Target, a bacterial nucleotidyltransferase domain-containing protein: MVTKQQIKQLTMKIVRDFNPVRVILFGSYGYGEPDENSDVDLLVVLPSVENRIRKSSEIHRSVFSGFPLDVIVYSEQSLNERLKKEDFFLREIIQKGQLLYETPDA

Starting nanobody, numbered sequentially along its chain: EVQLVESGGGLVQAGESLRLSCAASGSLSKYKLVGWYRQPPGKQREGVAAIMALDIEKYAESVKGRFAISKANAKNTVYLQMNSLRPEDTAVYYCKVLLGIIDYWGQGTQVTVSS

Modelled complex:
Amino acid sequence: MVTKQQIKQLTMKIVRDFNPVRVILFGSYGYGEPDENSDVDLLVVLPSVENRIRKSSEIHRSVFSGFPLDVIVYSEQSLNERLKKEDFFLREIIQKGQLLYETPDA
Amino acid sequence: EVQLVESGGGLVQAGESLRLSCAASGSLSKYKLVGWYRQPPGKQREGVAAIMALDIEKYAESVKGRFAISKANAKNTVYLQMNSLRPEDTAVYYCKVLLGIIDYWGQGTQVTVSS
């Protein structure tokens, strides 16, 4: 099982290296009941993103978490566009997720 | 509905300290974020300090090392200790909490730092 301290340390690495607008913990560690097979699920919101899939892979390689990790990436603009289209998956993350980081400029 | 009441503002000399308090009407544990923001004269509101999940703290670069955010869960109160105050810290200071997807703001308290 991944600990609170491990998730905190991971978050601070992402903040330091990628300067996100927000980092949100979702899934079983965020609002469910995690087990030994559960991923840590993060939504990382960046100021801008050219390719979300490539940026996610870059973050995965950079942090080398040592535990199962799933990172999804949105720019602030693309996240807002998806929420306006009533994307229930993203809406649940925003409503129920744990806010691990938000930049002071937001 | 959330009610936030800030206090502790006032007029001080540069180099002095102030401590702001924000009393919340409900339990702090319900909030995704508790924090302090400020609006300097003629400028947009900007973030100062916040406590997020897992007790992660964030500070604006201009206040790091001088300001400290804290909370007392038993008192439903958020604090901002402001040390080594400068004239550029002059602003209306607001407490904010995030409940679900909704931001709630206090009325603000004026901090004026004279040289």

All structures and effects on binding described here are computed by a model rather than measured.

## Step 1: K58R

K58R, in the binder's CDR2, is predicted to strengthen binding greatly and becomes the running best. Arginine keeps lysine's packing against target Y101 and P104 and adds a hydrogen bond to the backbone of target E102. Binder M52 also picks up target L99, and either new contact may contribute.

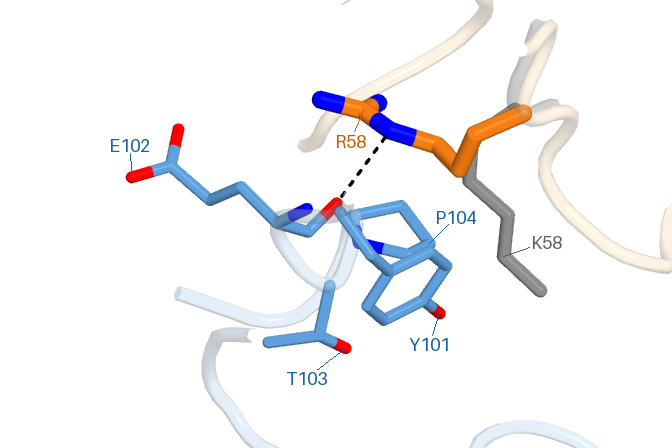
K58R beside target Y101, E102 and P104, with the old side chain in gray, the new one in orange and the target in blue. Each close-up shows one of several predicted models, with close polar atoms joined by dashes; some don't hold up in repeat predictions, and the text doesn't count them.

## Step 2: L54F

With L54F in CDR2, predicted affinity is essentially unchanged, so leucine stays. Leucine rests against target K4 and I7, in a helix, and L100, on a strand. Phenylalanine keeps these partners and reaches target L25, which suggests room for a ring but little to gain from it.

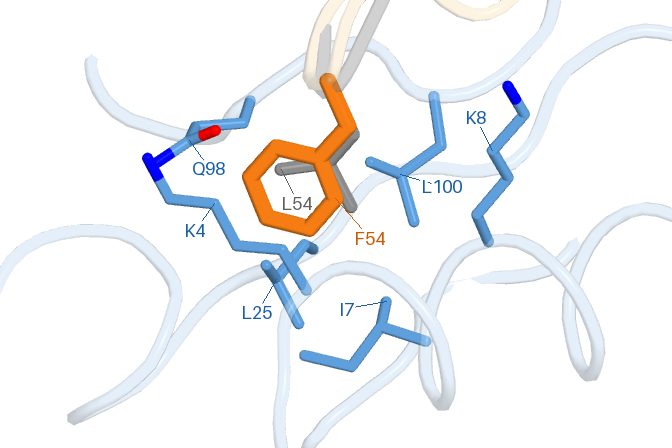
L54F among target K4, I7, L25 and L100.

## Step 3: L33V

The CDR1 mutation L33V gives a far poorer predicted binder and is dropped. Leucine lies against target L99 and E102, whereas valine reaches only L99. The shorter side chain probably fits this surface less well, and new contacts from binder R58 to target T103 do not compensate.

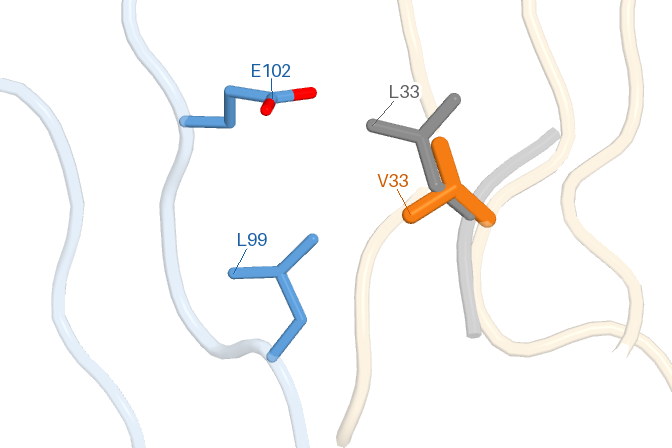
L33V next to target L99 and E102.

## Step 4: M52G

After M52G in CDR2, predicted affinity falls sharply, so methionine is retained. It spans the target strand from L99 to E102, while the glycine variant cannot be placed reliably on the target. Removing the side chain presumably costs this packing and may loosen the loop.

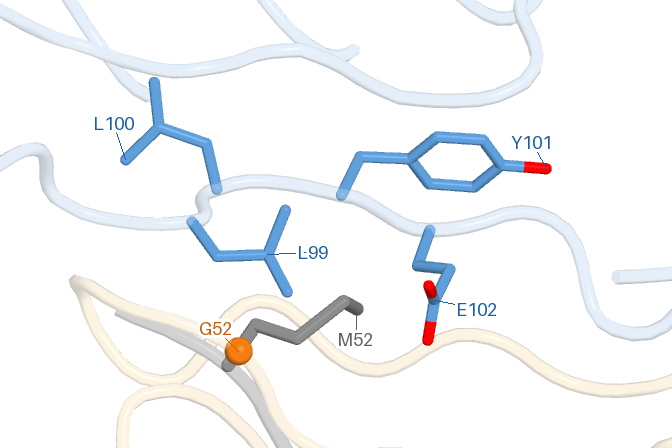
M52G at target L99, L100, Y101 and E102.

## Step 5: L54A

L54A is far inferior by the score and is discarded. The model settles on no dependable binding geometry, so the new contacts are unknown. A methyl group is probably too small to replace leucine against target K4, I7 and L100.

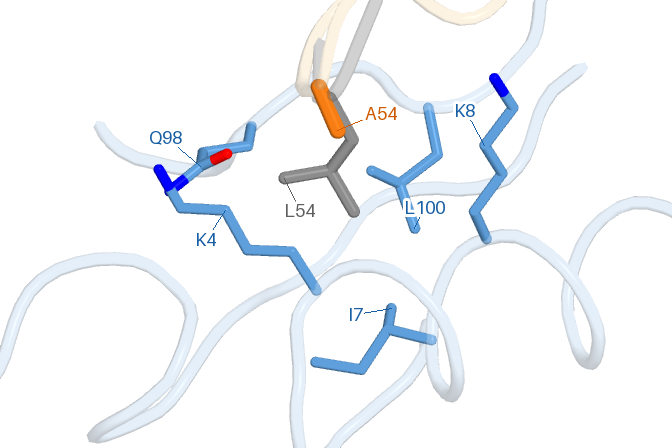
L54A laid onto the earlier design's pose, near target K4, I7 and L100.

## Step 6: R58V

R58V makes predicted binding much stronger and is carried forward. Valine still packs against target Y101 and P104 but gives up arginine's hydrogen bond to the target E102 backbone, which is evidently dispensable. A compact nonpolar side chain may suit the tyrosine and proline rings better than a long, flexible, charged one.

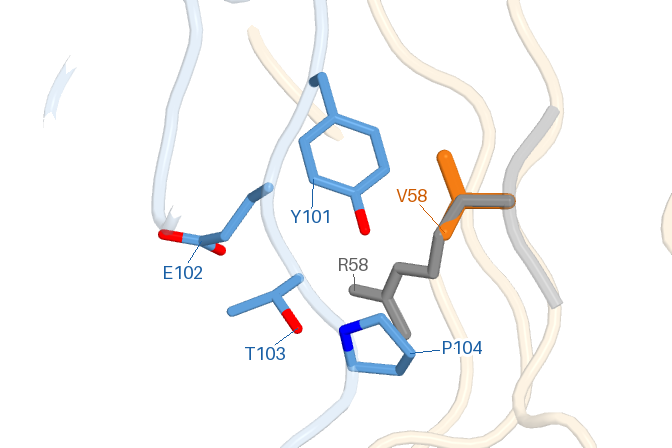
R58V beside target Y101, E102 and P104.

## Step 7: L54F

L54F, now alongside binder V58, is about level with the running best by the score and is not kept. The ring again adds target L25 to leucine's contacts. Elsewhere, binder A60 gains target P104 and binder A53 loses target Q98, with no clear net effect.

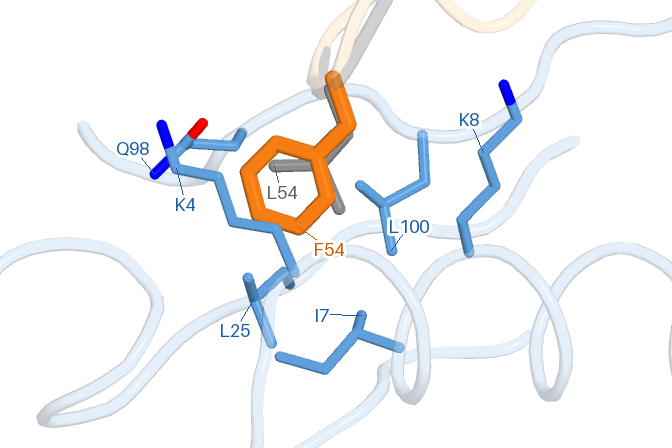
L54F surrounded by target K4, I7, L25, Q98 and L100.

## Step 8: I56V+Y59L

The CDR2 pair I56V+Y59L is predicted to weaken binding, and neither mutation is kept. Isoleucine touches target K8, T11 and L100, but valine retains only K8. Binder position 59 merely grazes target P104 before and after, and binder D55 gains a backbone hydrogen bond to target K8. Lost packing at 56 is a plausible cause, though the mutations are not tested separately.

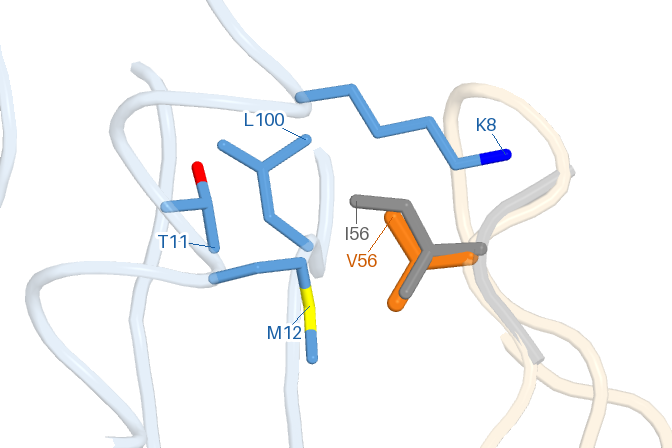
I56V near target K8, T11 and L100.

## Step 9: I101T

I101T in CDR3 leaves predicted binding about the same, and the running best stands. Isoleucine contacts target I94 and Q95, while threonine keeps only Q95, and binder A60 gains target P104. This position appears to tolerate a smaller, more polar residue.

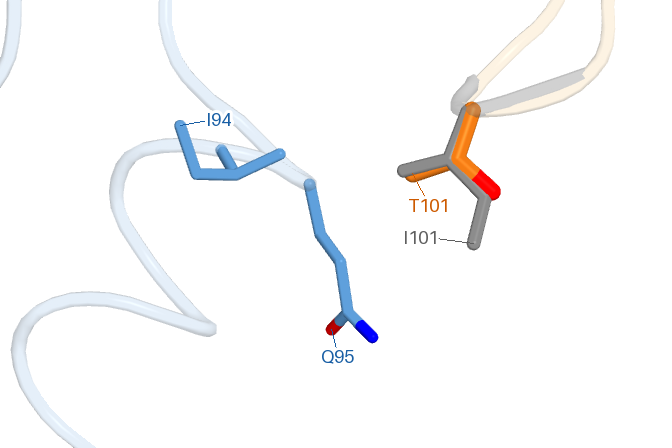
I101T beside target I94 and Q95.

## Step 10: D55N

With D55N in CDR2, predicted affinity falls steeply, so aspartate stays. Either residue only brushes target K8. Binder L54 gains K8, while binder A53 and I101 lose target Q98 and I94 respectively. These shifts do not clearly explain so large a loss. Charge may matter, since target lysines lie nearby and D55 forms a salt bridge with target K4 in the starting design.

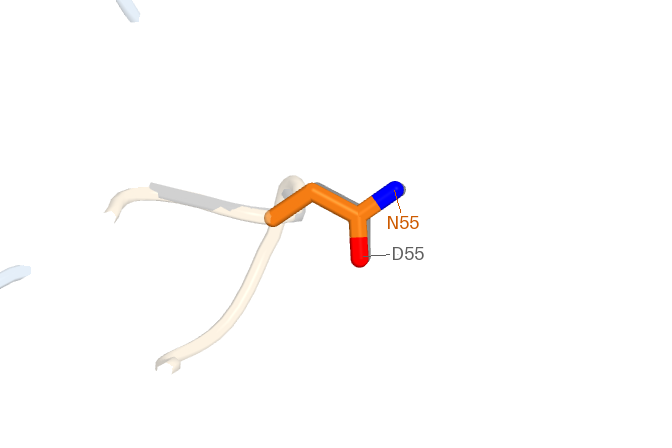
D55N, with no target residue close enough to be drawn.

## Step 11: L33M

L33M is inferior to the running best by the score and is set aside. Like valine, methionine keeps target L99 but loses E102. It has ample length, so leucine's branched shape may be what suits this spot.

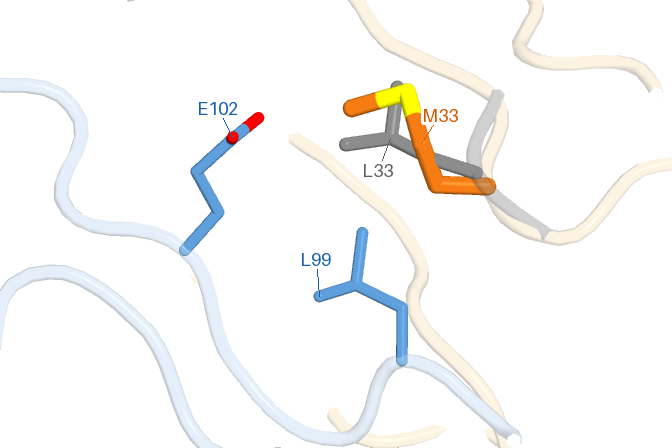
L33M next to target L99 and E102.

## Step 12: D55E+I56V

Together, D55E+I56V make a much poorer predicted binder, and both are dropped. Glutamate preserves the charge and the glancing contact with target K8. Valine again loses target T11 and L100, although binder A53 now reaches L100. The loss exceeds that of step 8, hinting that charge alone is insufficient at binder position 55, but neither mutation is isolated.

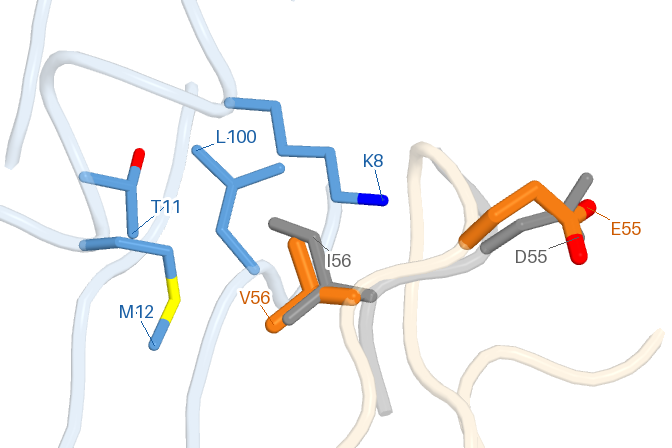
D55E+I56V with target K8, T11 and L100.

## Step 13: K32Q

K32Q in CDR1 gives weaker predicted binding, so lysine remains. Its amino group donates hydrogen bonds to the backbone of target I94, Q95 and G97, where a helix ends. Glutamine only skims target G97 and L99, and binder I101 loses target I94. The exposed carbonyls at a helix end probably favor lysine's positive charge and reach.

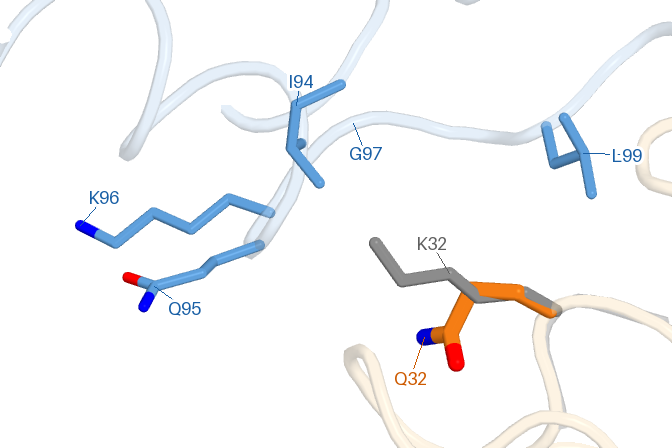
K32Q near target I94, Q95, G97 and L99.

## Step 14: L54E

L54E is predicted to weaken binding severely and is not adopted. No reliable bound arrangement emerges. Despite the nearby target K4, placing a carboxylate where leucine meets target I7 and L100 is probably costly. Along with the alanine and phenylalanine results, this suggests a need for nonpolar bulk.

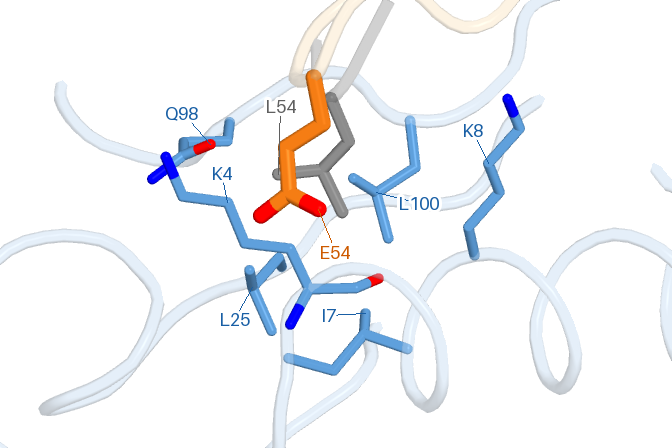
L54E laid onto the earlier design's pose, among target K4, I7 and L100.

## Step 15: L33F

L33F is far inferior by the score, and the running best keeps leucine. Phenylalanine contacts target L99 but no longer E102. With smaller, unbranched and aromatic replacements all faring worse, the site appears sensitive to shape rather than simply to hydrophobicity.

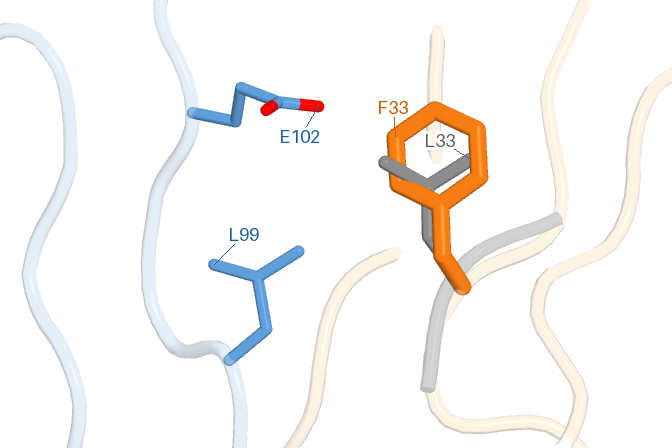
L33F next to target L99 and E102.

## Step 16: L33M+V58I

With L33M+V58I, predicted affinity falls, and the pair is discarded. Methionine again loses target E102, while isoleucine packs against target Y101 and P104 as valine does. L33M alone causes a comparable setback in step 11, so it could account for this one, with V58I offering no evident rescue.

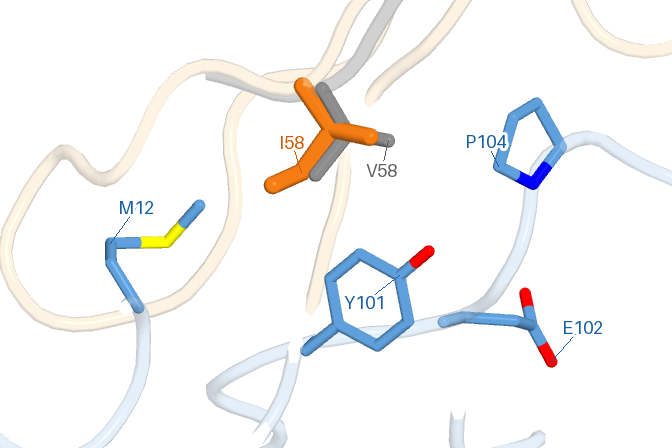
V58I among target M12, Y101, E102 and P104.

## Step 17: L98F

The CDR3 mutation L98F makes predicted binding much weaker and is dropped. Leucine lightly touches target L99, whereas phenylalanine has no stable target contact. Binder K32 loses its hydrogen bond to target I94, and binder I101 loses target I94 and Q95. The larger ring may act indirectly, by displacing neighboring loop residues.

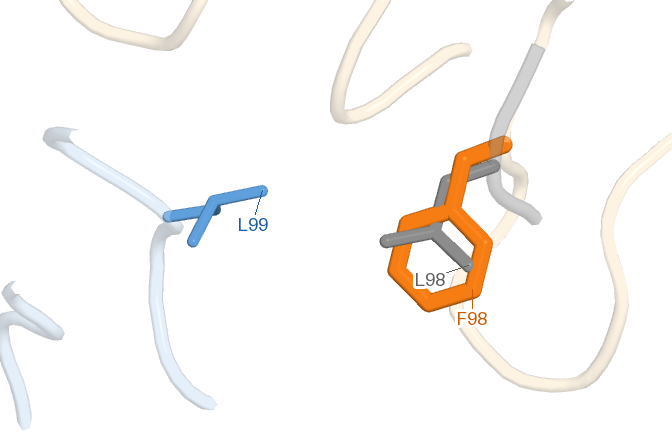
L98F near target L99.

## Step 18: K30Q+M52F

K30Q+M52F yields a better predicted binder, and both mutations enter the running best. Binder position 30, in CDR1, has no persistent target contact with either residue. Phenylalanine covers the same stretch as methionine, target L99 to E102, and its rigid ring may fit more snugly, though the pairing prevents crediting either mutation. Binder L33 loses target E102 and binder I101 loses target I94, so neither contact seems essential.

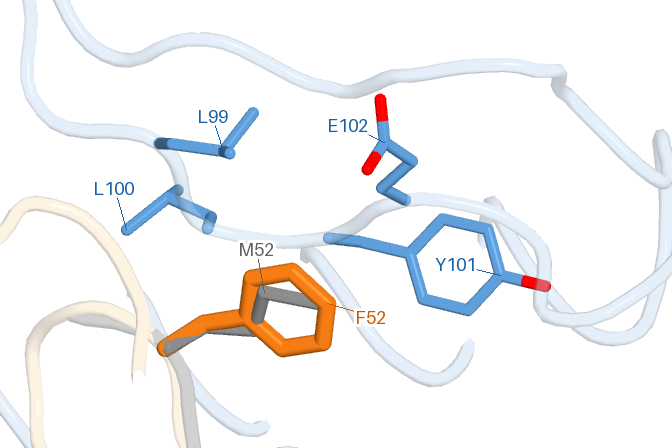
M52F against target L99, L100, Y101 and E102.

## Step 19: A53F

After A53F in CDR2, predicted affinity holds about steady, and alanine stays. Both residues pack against target Q98 and form a backbone-to-backbone hydrogen bond with target L99. The ring also reaches target L25 and L100, but as at binder position 54, the added contact brings no clear benefit.

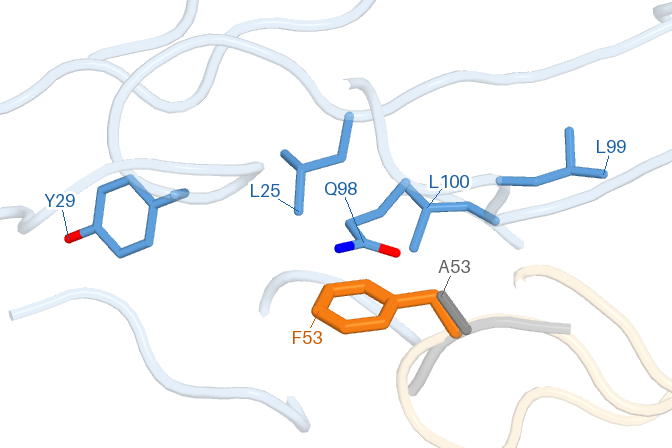
A53F among target L25, Q98, L99 and L100.

## The resulting design and what the target favors

The overall best design comes from step 18 and carries K30Q+M52F+K58V relative to the start. It is a far better predicted binder than the starting nanobody, and its interface is modelled with confidence.

Final sequence: EVQLVESGGGLVQAGESLRLSCAASGSLSQYKLVGWYRQPPGKQREGVAAIFALDIEVYAESVKGRFAISKANAKNTVYLQMNSLRPEDTAVYYCKVLLGIIDYWGQGTQVTVSS

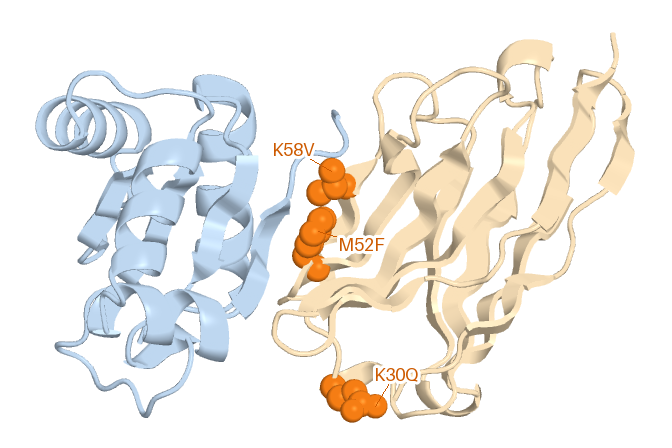
The whole final complex, with the target in pale blue, the binder in pale orange and the side chains changed by K30Q+M52F+K58V as orange spheres.

The predictions favor a binder whose CDR2 lays nonpolar side chains over the target's Q98 to E102 strand and the adjacent helix. Binder position 52 suits a large hydrophobic residue, with phenylalanine in the best design. Position 54 takes leucine or phenylalanine against target I7 and L100. Binder position 56 probably needs isoleucine's reach, and at 58 valine outperforms lysine and arginine against target Y101 and P104. Alanine suffices at binder position 53, whose backbone pairs with the target strand.

Around this core, the predictions favor keeping binder K32 at the end of the target helix, L33 against target L99, and both D55 and L98 despite their faint direct contacts. The final model also has a salt bridge from binder K96 to target E102 and a backbone hydrogen bond from binder G47 to target P104, neither tested by mutation.

The modelled results argue against stripping the side chain from binder position 52 or 54, placing an acid at 54, neutralizing 32 or 55, reshaping 33, or putting a ring at 98. Extra bulk reaching toward target L25 is tolerated but brings no predicted gain.